# Fitting a minibinder to the helical face of Cgi-121

How does a small protein cover an oily surface that has charges scattered across it? Burying nonpolar side chains is generally favorable, but taking water away from a charged group is costly unless a partner replaces it. That is the problem posed by this largely helical site on the kinase binding protein Cgi-121 from Sarcocystidae.

Target sequence: MESCSGCRSDFYPSAHMQDQERSEGTPAEEAPLVTYCLDPLRPDIHVTIGLCVGVTNGAEVFEESIRRSPGATEGVTSDVGISVRTSRDRTEQRKTGERGDHTSAVSGDSTGFSDRSPLPFSCWLCMNPASLVSVDQILLGVLRAVEHFEEGSMKTNDVKKEILYCASPSRNIAQALQHLGLQPDMRELVLVMVQMSEEQQRSTCSRIKGAWLGLAHMSELRDAKRISSFIHCTSDEEKLPGGLEAAVMGRIACKYI

Starting 63-residue minibinder: MTIEERLLEVVEALVKKHPKVKKHPDKLYDVFRLLLVRNKANSVEQVDDVFAAFKYEIDRKLK

Co-folded model of the target and the binder:
């Protein structure tokens, strides 16, 4: 009774609530979202993920999902710091700074006054659950895209596209976007929200009309044949511990070798 | 041997065996460290499971 909406899903429905949640246990129907921190590498970055099925407004969601990241362009990155401002400096740092052997090793928070600028964007995007092997694929995609953004080495012109690309086992950008990205006629989607407040998360979820499931259901929507065909998975790889997931994750991790 | 030590051995062995692999094994190590934490890996065998996919992929591309 005295349960309160904690910062994460600290809302634990009692067994009594579970019996009635279908009809009246949805007082403010909150999507069963899960928030992940990119531990141990980037604990300052959080990613909130939800699974929505029976989507009835996919075309509208698709059109909104392909807009430029509003958080990144609407002042979320106001005054992110001088090193990000000049494209000339960024270009030269990308070529000479990497050769100049700057301390690319991040010392973390030991200096106290290190640049604590938050990641200068927040965004949301959708992924095709038929093409995903796990949450870890998503988290790795975000980690890599953030790394590319910060180093000035993105392969795409938009952080949302960069996340999709980095989460894909393909080096072909168009194939990655087609395989993993949302299509307007899809009825299932995975919502990925990066650095968004709880209020922003609720607003985004409310614009997607469908039924929200727990992420444990992602494996039920996976299309193993689609994924195996996309990566040309061999029978020897299927026999490895971790099977198809390991094959996908290996390709993502080794993508530029 | 710790899980971290095993992972470092695995990554270094990949780089040594396959000279065409990028020369930033610390980036590969960091990615796999994330995956091990996400999968609650508690043993060297779980490290080797993740490594098996790497080994297979690299061998496929290079040989």
């Amino acid at each position: 009774m005295e349960s309160c909406s904690g910062c994460r899903s600290d809302f634990y429905p009692s067994a009594h609530m579970q019996d009635q949640e279908r009809s009246e246990g949805t007082p403010a129907e909150e999507a069963p979202l899960v928030t992940y921190c990119l531990d141990p590498l980037r604990p300052d970055i959080h990613v909130t993920i939800g699974l929505c099925v029976g989507v009835t407004n996919g075309a509208e969601v698709f059109e909104e999902s392909i807009r430029r990241s509003p958080g990144a362009t609407e002042g979320v990155t106001s005054d992110v710091g001088i090193s990000v401002r000049t494209s000339r400096d960024r270009t030269e740092q990308r070529k000479t700074g990497e050769r100049g052997d700057h301390t690319s090793a991040v010392s973390g928070d030991s200096t106290g006054f290190s640049d604590r600028s938050p990641l200068p964007f927040s965004c949301w995007l959708c992924m095709n659950p038929a093409s995903l092997v796990s949450v870890d694929q998503i988290l790795l995609g975000v980690l890599r895209a953030v790394e590319h953004f910060e180093e000035g080495s993105m392969k795409t012109n938009d952080v949302k596209k960069e996340i999709l690309y980095c989460a894909s086992p393909s080096r072909n950008i168009a194939q990655a976007l087609q395989h993993l990205g949302l299509q307007p006629d899809m009825r299932e989607l995975v919502l990925v929200m990066v650095q968004m407040s709880e209020e922003q998360q609720r607003s985004t979820c409310s614009r997607i009309k469908g039924a929200w499931l727990g992420l444990a259901h992602m494996s039920e929507l996976r299309d193993a044949k689609r994924i195996s065909s996309f990566i040309h998975c061999t029978s020897d790889e299927e026999k490895l511990p971790g099977g198809l997931e390991a094959a996908v994750m290996g390709r993502i991790a080794c993508k530029y070798i | 041997m710790t899980i971290e030590e095993r992972l470092l051995e695995v990554v270094e062995a990949l780089v040594k065996k396959h000279p065409k692999v990028k020369k930033h094994p610390d980036k590969l190590y960091d990615v796999f460290r994330l995956l091990l934490v996400r999968n609650k890996a508690n043993s060297v065998e779980q490290v080797d499971d993740v490594f098996a996919a790497f080994k297979y992929e690299i061998d496929r591309k290079l040989k």

Every structure and outcome here comes from prediction, and none has been measured. Each round makes substitutions in the reference, the best design so far, and is judged against it.

## The paired helices and their edges

What happens when binder leucine 28 goes to phenylalanine and phenylalanine 54 to histidine? The pair scores below the reference. Leu28 on helix 3 grazes target Ala253, and Phe54 on helix 4 rests against it. The variant cannot be placed reliably. Histidine may be too polar for this spot, though the added bulk at 28 could also be responsible.

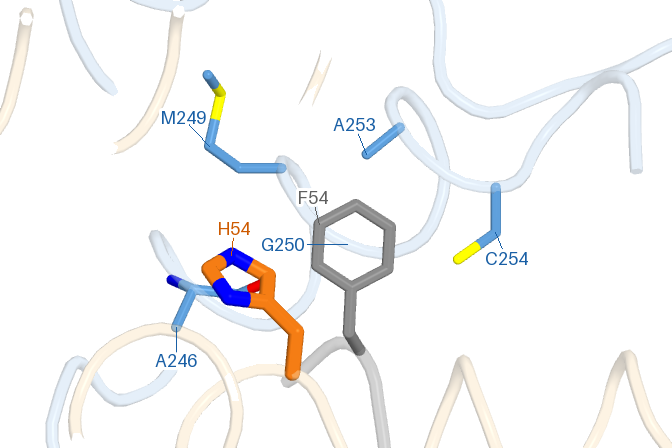
Phenylalanine 54 to histidine near target Met249, Ala253 and Cys254, with the old side chain gray, the new one orange and target residues blue. In every panel, a dashed line is a polar contact in that particular model; some don't hold up in repeat predictions, and the text doesn't count them.

How do tyrosine 56 to histidine and arginine 60 to glutamate fare on binder helix 4? They are disfavored by the calculation. Tyr56 hydrogen-bonds to target Thr234 and lies against Asp236, Glu237 and Leu240, while binder Arg60 sits near the like-charged target Arg251. Glutamate might relieve that repulsion, but no dependable pose emerges to show it.

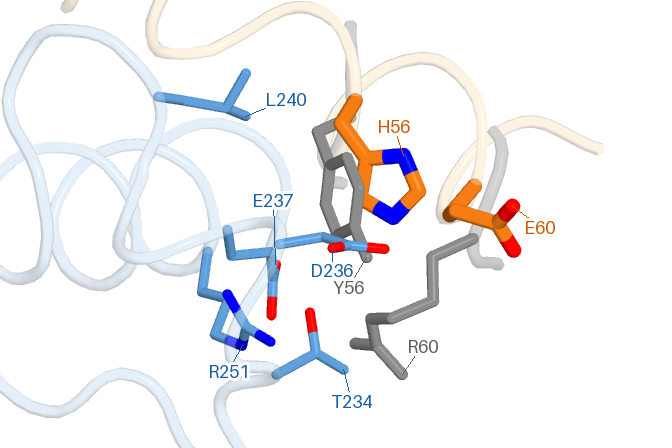
Tyrosine 56 to histidine and arginine 60 to glutamate, with target Thr234, Leu240 and Arg251.

What about binder lysine 61 to glutamine? It scores level with the reference and is not kept. The lysine skims target Cys254 and Lys255, whereas glutamine settles against Arg251 and Cys254. Losses elsewhere, including binder Tyr56's hydrogen bond, may offset that closer fit.

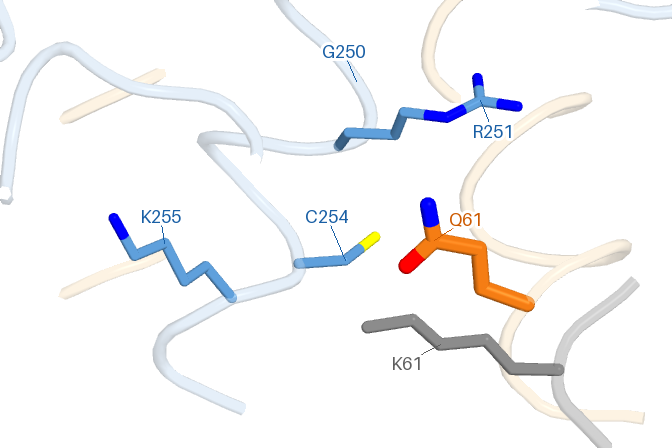
Lysine 61 to glutamine beside target Arg251, Cys254 and Lys255.

Does changing binder glutamate 57 to serine matter? The calculation is indifferent, so the reference stands. Glutamate lies along target Gly250 and Cys254 and forms a salt bridge with Arg251, but also approaches the acidic Glu237. Serine hardly reaches the surface, perhaps giving up attraction and repulsion in similar measure.

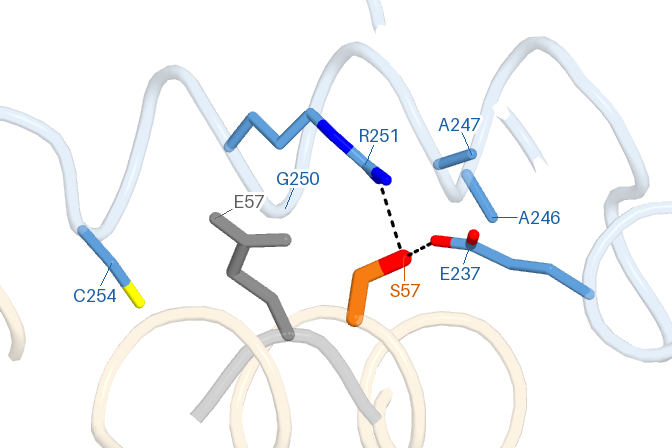
Glutamate 57 to serine, with target Glu237, Gly250, Arg251 and Cys254.

On binder helix 3, what follows from arginine 38 to isoleucine with asparagine 39 to tyrosine? The round is roughly a tie, and neither is retained. Arginine's salt bridge to target Asp136 gives way to isoleucine packing against Asp136, Leu139 and Leu140. Binder residue 39, formerly just brushing Asp136, now meets target Met249. The pose shifts and binder Lys27 loses its salt bridges, which may cancel the gains.

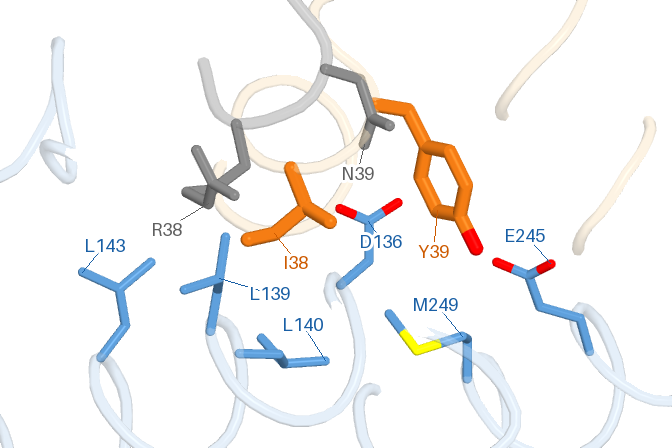
Arginine 38 to isoleucine and asparagine 39 to tyrosine near target Asp136, Leu140 and Met249, with the old binder laid onto the new pose.

## The rim of the site

Where do binder tyrosine 56 to asparagine and lysine 61 to tyrosine leave the design? It scores below the reference, with no trustworthy pose. Lys61 has little contact to lose, whereas asparagine probably cannot cover target Leu240 as Tyr56 does. Neither substitution is tested alone, however.

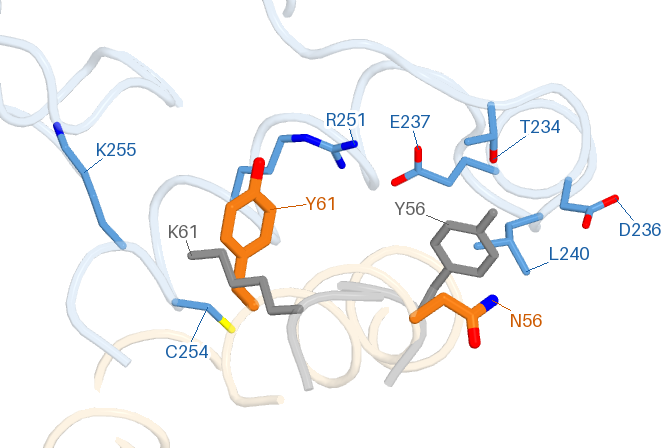
Tyrosine 56 to asparagine and lysine 61 to tyrosine, laid onto the earlier pose near target Leu240, Cys254 and Lys255.

And binder valine 37 to threonine with arginine 60 to tyrosine? These score about the same as the reference and are set aside. Threonine, similar in shape to valine, keeps the contact with target Pro40. Tyrosine leans on target Glu237 and removes a positive charge near Arg251, but the pose shifts and brings binder Lys61 there, possibly just relocating the repulsion.

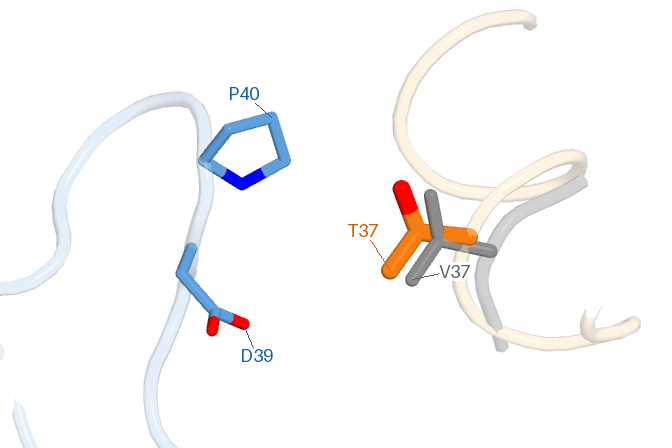
Valine 37 to threonine beside target Asp39 and Pro40.

What comes of binder arginine 33 to lysine, alanine 52 to arginine and tyrosine 56 to arginine? The calculation strongly disfavors them. In the reference, Arg33 touches target Pro40, Ala52 has no steady partner and Tyr56 covers target Leu240. The variant's placement is uncertain, but the nearby target acids Asp236 and Glu237 apparently do not make up for what is lost.

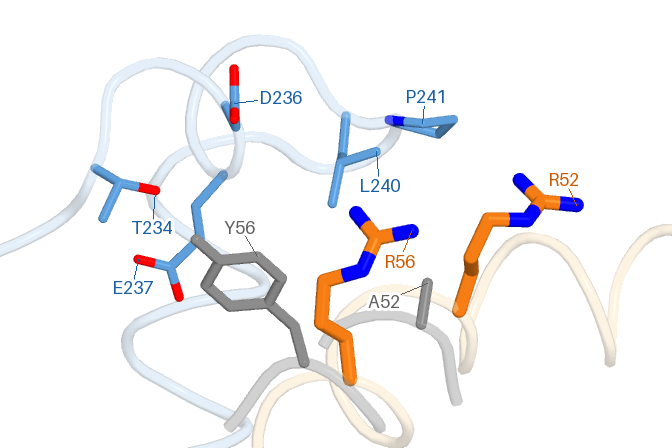
Tyrosine 56 to arginine and alanine 52 to arginine, with target Asp236, Glu237, Leu240 and Pro241.

How does the binder take lysine 20 to phenylalanine, lysine 22 to arginine and arginine 60 to glutamate? It scores far below the reference and has no reliable pose. On helix 2, Lys20 only grazes target Ile257 and Lys22 makes no lasting contact. Glu60 now appears in two disfavored combinations, but the contacts do not explain so large a drop.

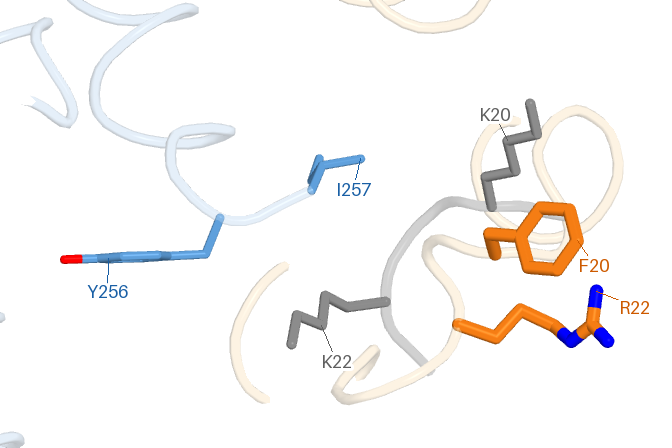
Lysine 20 to phenylalanine and lysine 22 to arginine, laid onto the earlier pose near target Tyr256 and Ile257.

What of binder valine 37 to histidine with tyrosine 56 to leucine? This pair is favored and becomes the reference. Histidine keeps target Pro40 and adds Asp39. Leucine gives up the hydrogen bond to target Thr234 yet still fits against Asp236, Glu237 and Leu240. Elsewhere, binder Ala53 reaches Leu240 and binder Lys61 hydrogen-bonds to the backbone of target Lys255. Given the histidine, asparagine and arginine variants, nonpolar packing seems to be what counts at 56, although His37 may share the credit.

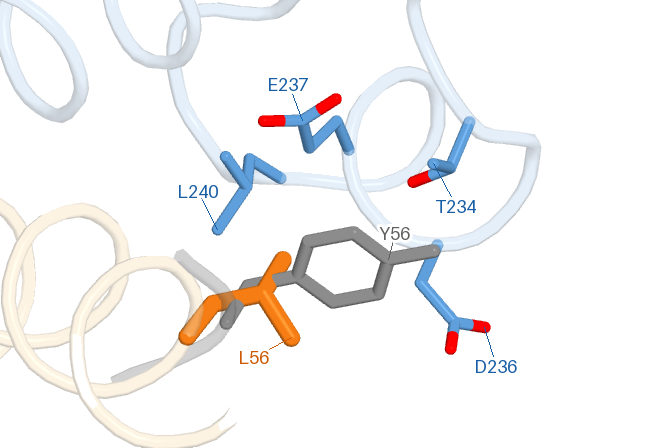
Tyrosine 56 to leucine, with target Thr234, Asp236, Glu237 and Leu240.

## The central face and the scaffold behind it

What do binder arginine 38 to glutamine and glutamate 57 to aspartate do? Together they score far below the reference. The original residues form salt bridges with target Asp136 and Arg251, respectively, and the variant has no convincing pose. Glutamine may forfeit one bridge without adding nonpolar packing, while the shorter aspartate may strain the other and still repel target Glu237.

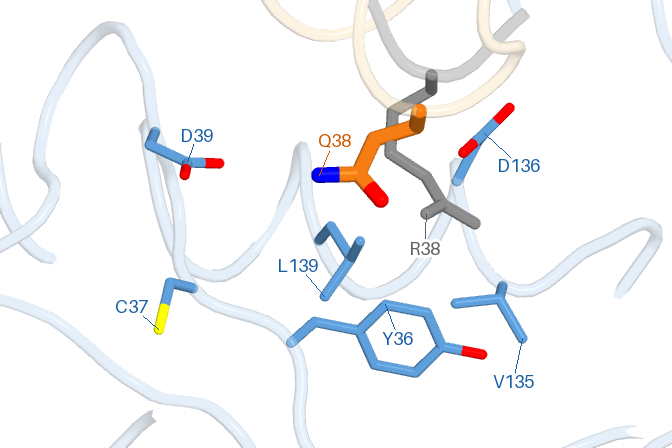
Arginine 38 to glutamine near target Tyr36, Asp136 and Leu139.

How does the calculation treat binder alanine 53 to proline with phenylalanine 54 to isoleucine? It favors them, and both carry forward. Proline keeps alanine's contacts with target Leu240 and Ala246. Isoleucine retains target Ala253 and Cys254 but leaves Gly250. Unlike the earlier histidine, it keeps position 54 nonpolar, though no new contact accounts for the gain.

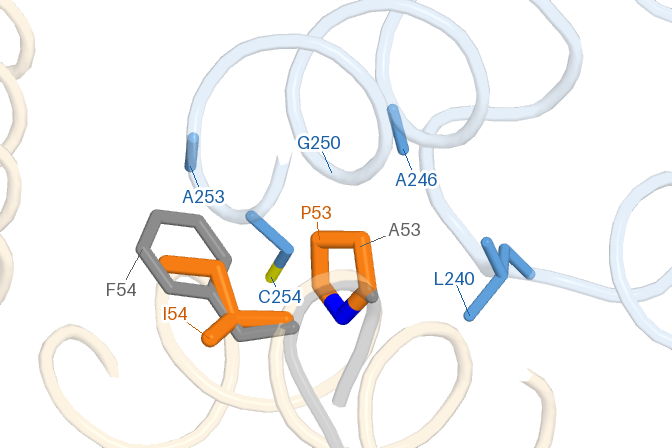
Alanine 53 to proline and phenylalanine 54 to isoleucine, with target Leu240, Ala246, Ala253 and Cys254.

What is the effect of glutamate 4 to aspartate on binder helix 1? The variant scores about level, leaving the reference unchanged. Both side chains are acidic, and neither has a steady contact with the target.

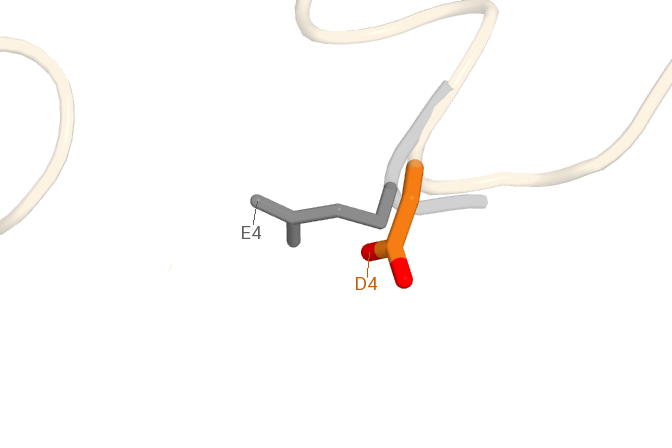
Glutamate 4 to aspartate, with no target residue close enough to draw.

What if binder valine 31 goes to threonine, asparagine 42 to glutamate and glutamate 57 to glutamine? The trio scores above the reference and replaces it. Threonine keeps target Leu140, leaves Ala253 and hydrogen-bonds to Arg144. Binder residue 42, in a loop, has no steady partner either way. Glutamine trades the salt bridge with target Arg251 for a hydrogen bond to the Glu237 backbone and packing against Ala246 and Ala247. The pose shifts, moving binder Pro53 onto target Pro241 and Gly242. A neutral amide plausibly suits the acidic neighbor better, but no single substitution can claim the gain.

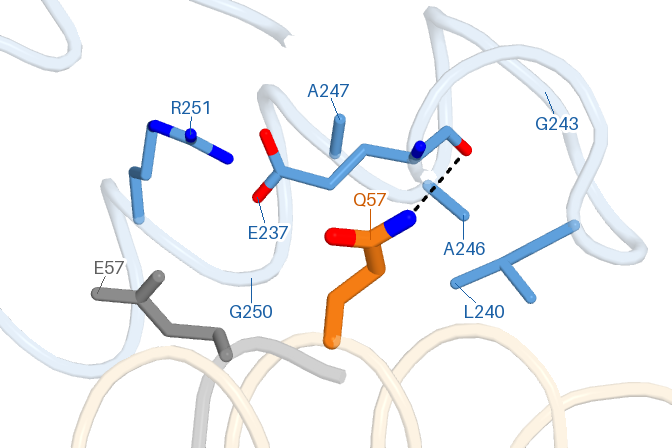
Glutamate 57 to glutamine among target Glu237, Ala246, Ala247 and Arg251.

How does binder arginine 38 to leucine compare? It is favored by the calculation and kept. Leucine gives up target Tyr36 and the Asp136 salt bridge to nestle among Leu139, Leu140 and Leu143. Binder Lys27 loses its salt bridges but meets target Tyr256, and binder Leu28 and Thr31 close onto target Ala253. Covering the leucine patch appears to outweigh the lost charge pairs. Isoleucine here only tied, but it has a different shape and came with Tyr39 in an earlier design.

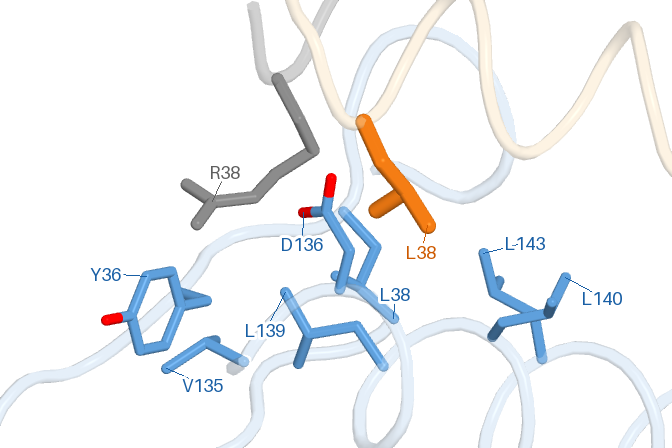
Arginine 38 to leucine, with target Asp136, Leu139, Leu140 and Leu143.

## The whole interface

The best design scores far above the start and has a confidently predicted interface. It carries Thr31, His37, Leu38, Glu42, Pro53, Ile54, Leu56 and Gln57.

Final sequence: MTIEERLLEVVEALVKKHPKVKKHPDKLYDTFRLLLHLNKAESVEQVDDVFAPIKLQIDRKLK

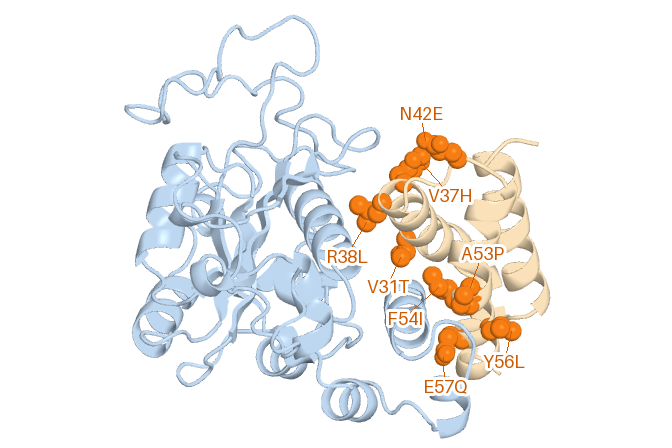
The final complex, with the target pale blue, the binder pale orange and side chains that differ from the start as orange spheres.

So what does this target want? The predictions favor a mostly nonpolar face on binder helices 3 and 4. Leu34 and Leu38 cover the target's Leu140 and Leu143, with Leu38 the only gain shown by a lone substitution. Binder Leu28 and Phe32 meet target Ala253, Ile54 meets target Ala246 and Met249, and Ile58 meets target Gly250 and Cys254. At the rim, binder Pro53 and Leu56 rest on target Pro241, and His37 on target Pro40 and Leu41.

Neutral polar side chains suit binder positions 31, 39 and 57. In the final model, Thr31 packs without its earlier hydrogen bond, Asn39 hydrogen-bonds to target Asp136, and Gln57 to the backbone of target Glu237. No salt bridge remains across the interface.

The predictions argue against histidine at binder position 54, histidine, asparagine or arginine at 56, glutamate at 60, and glutamine at 38 paired with aspartate at 57. Each of those warnings rests on combined substitutions, so the individual blame is uncertain.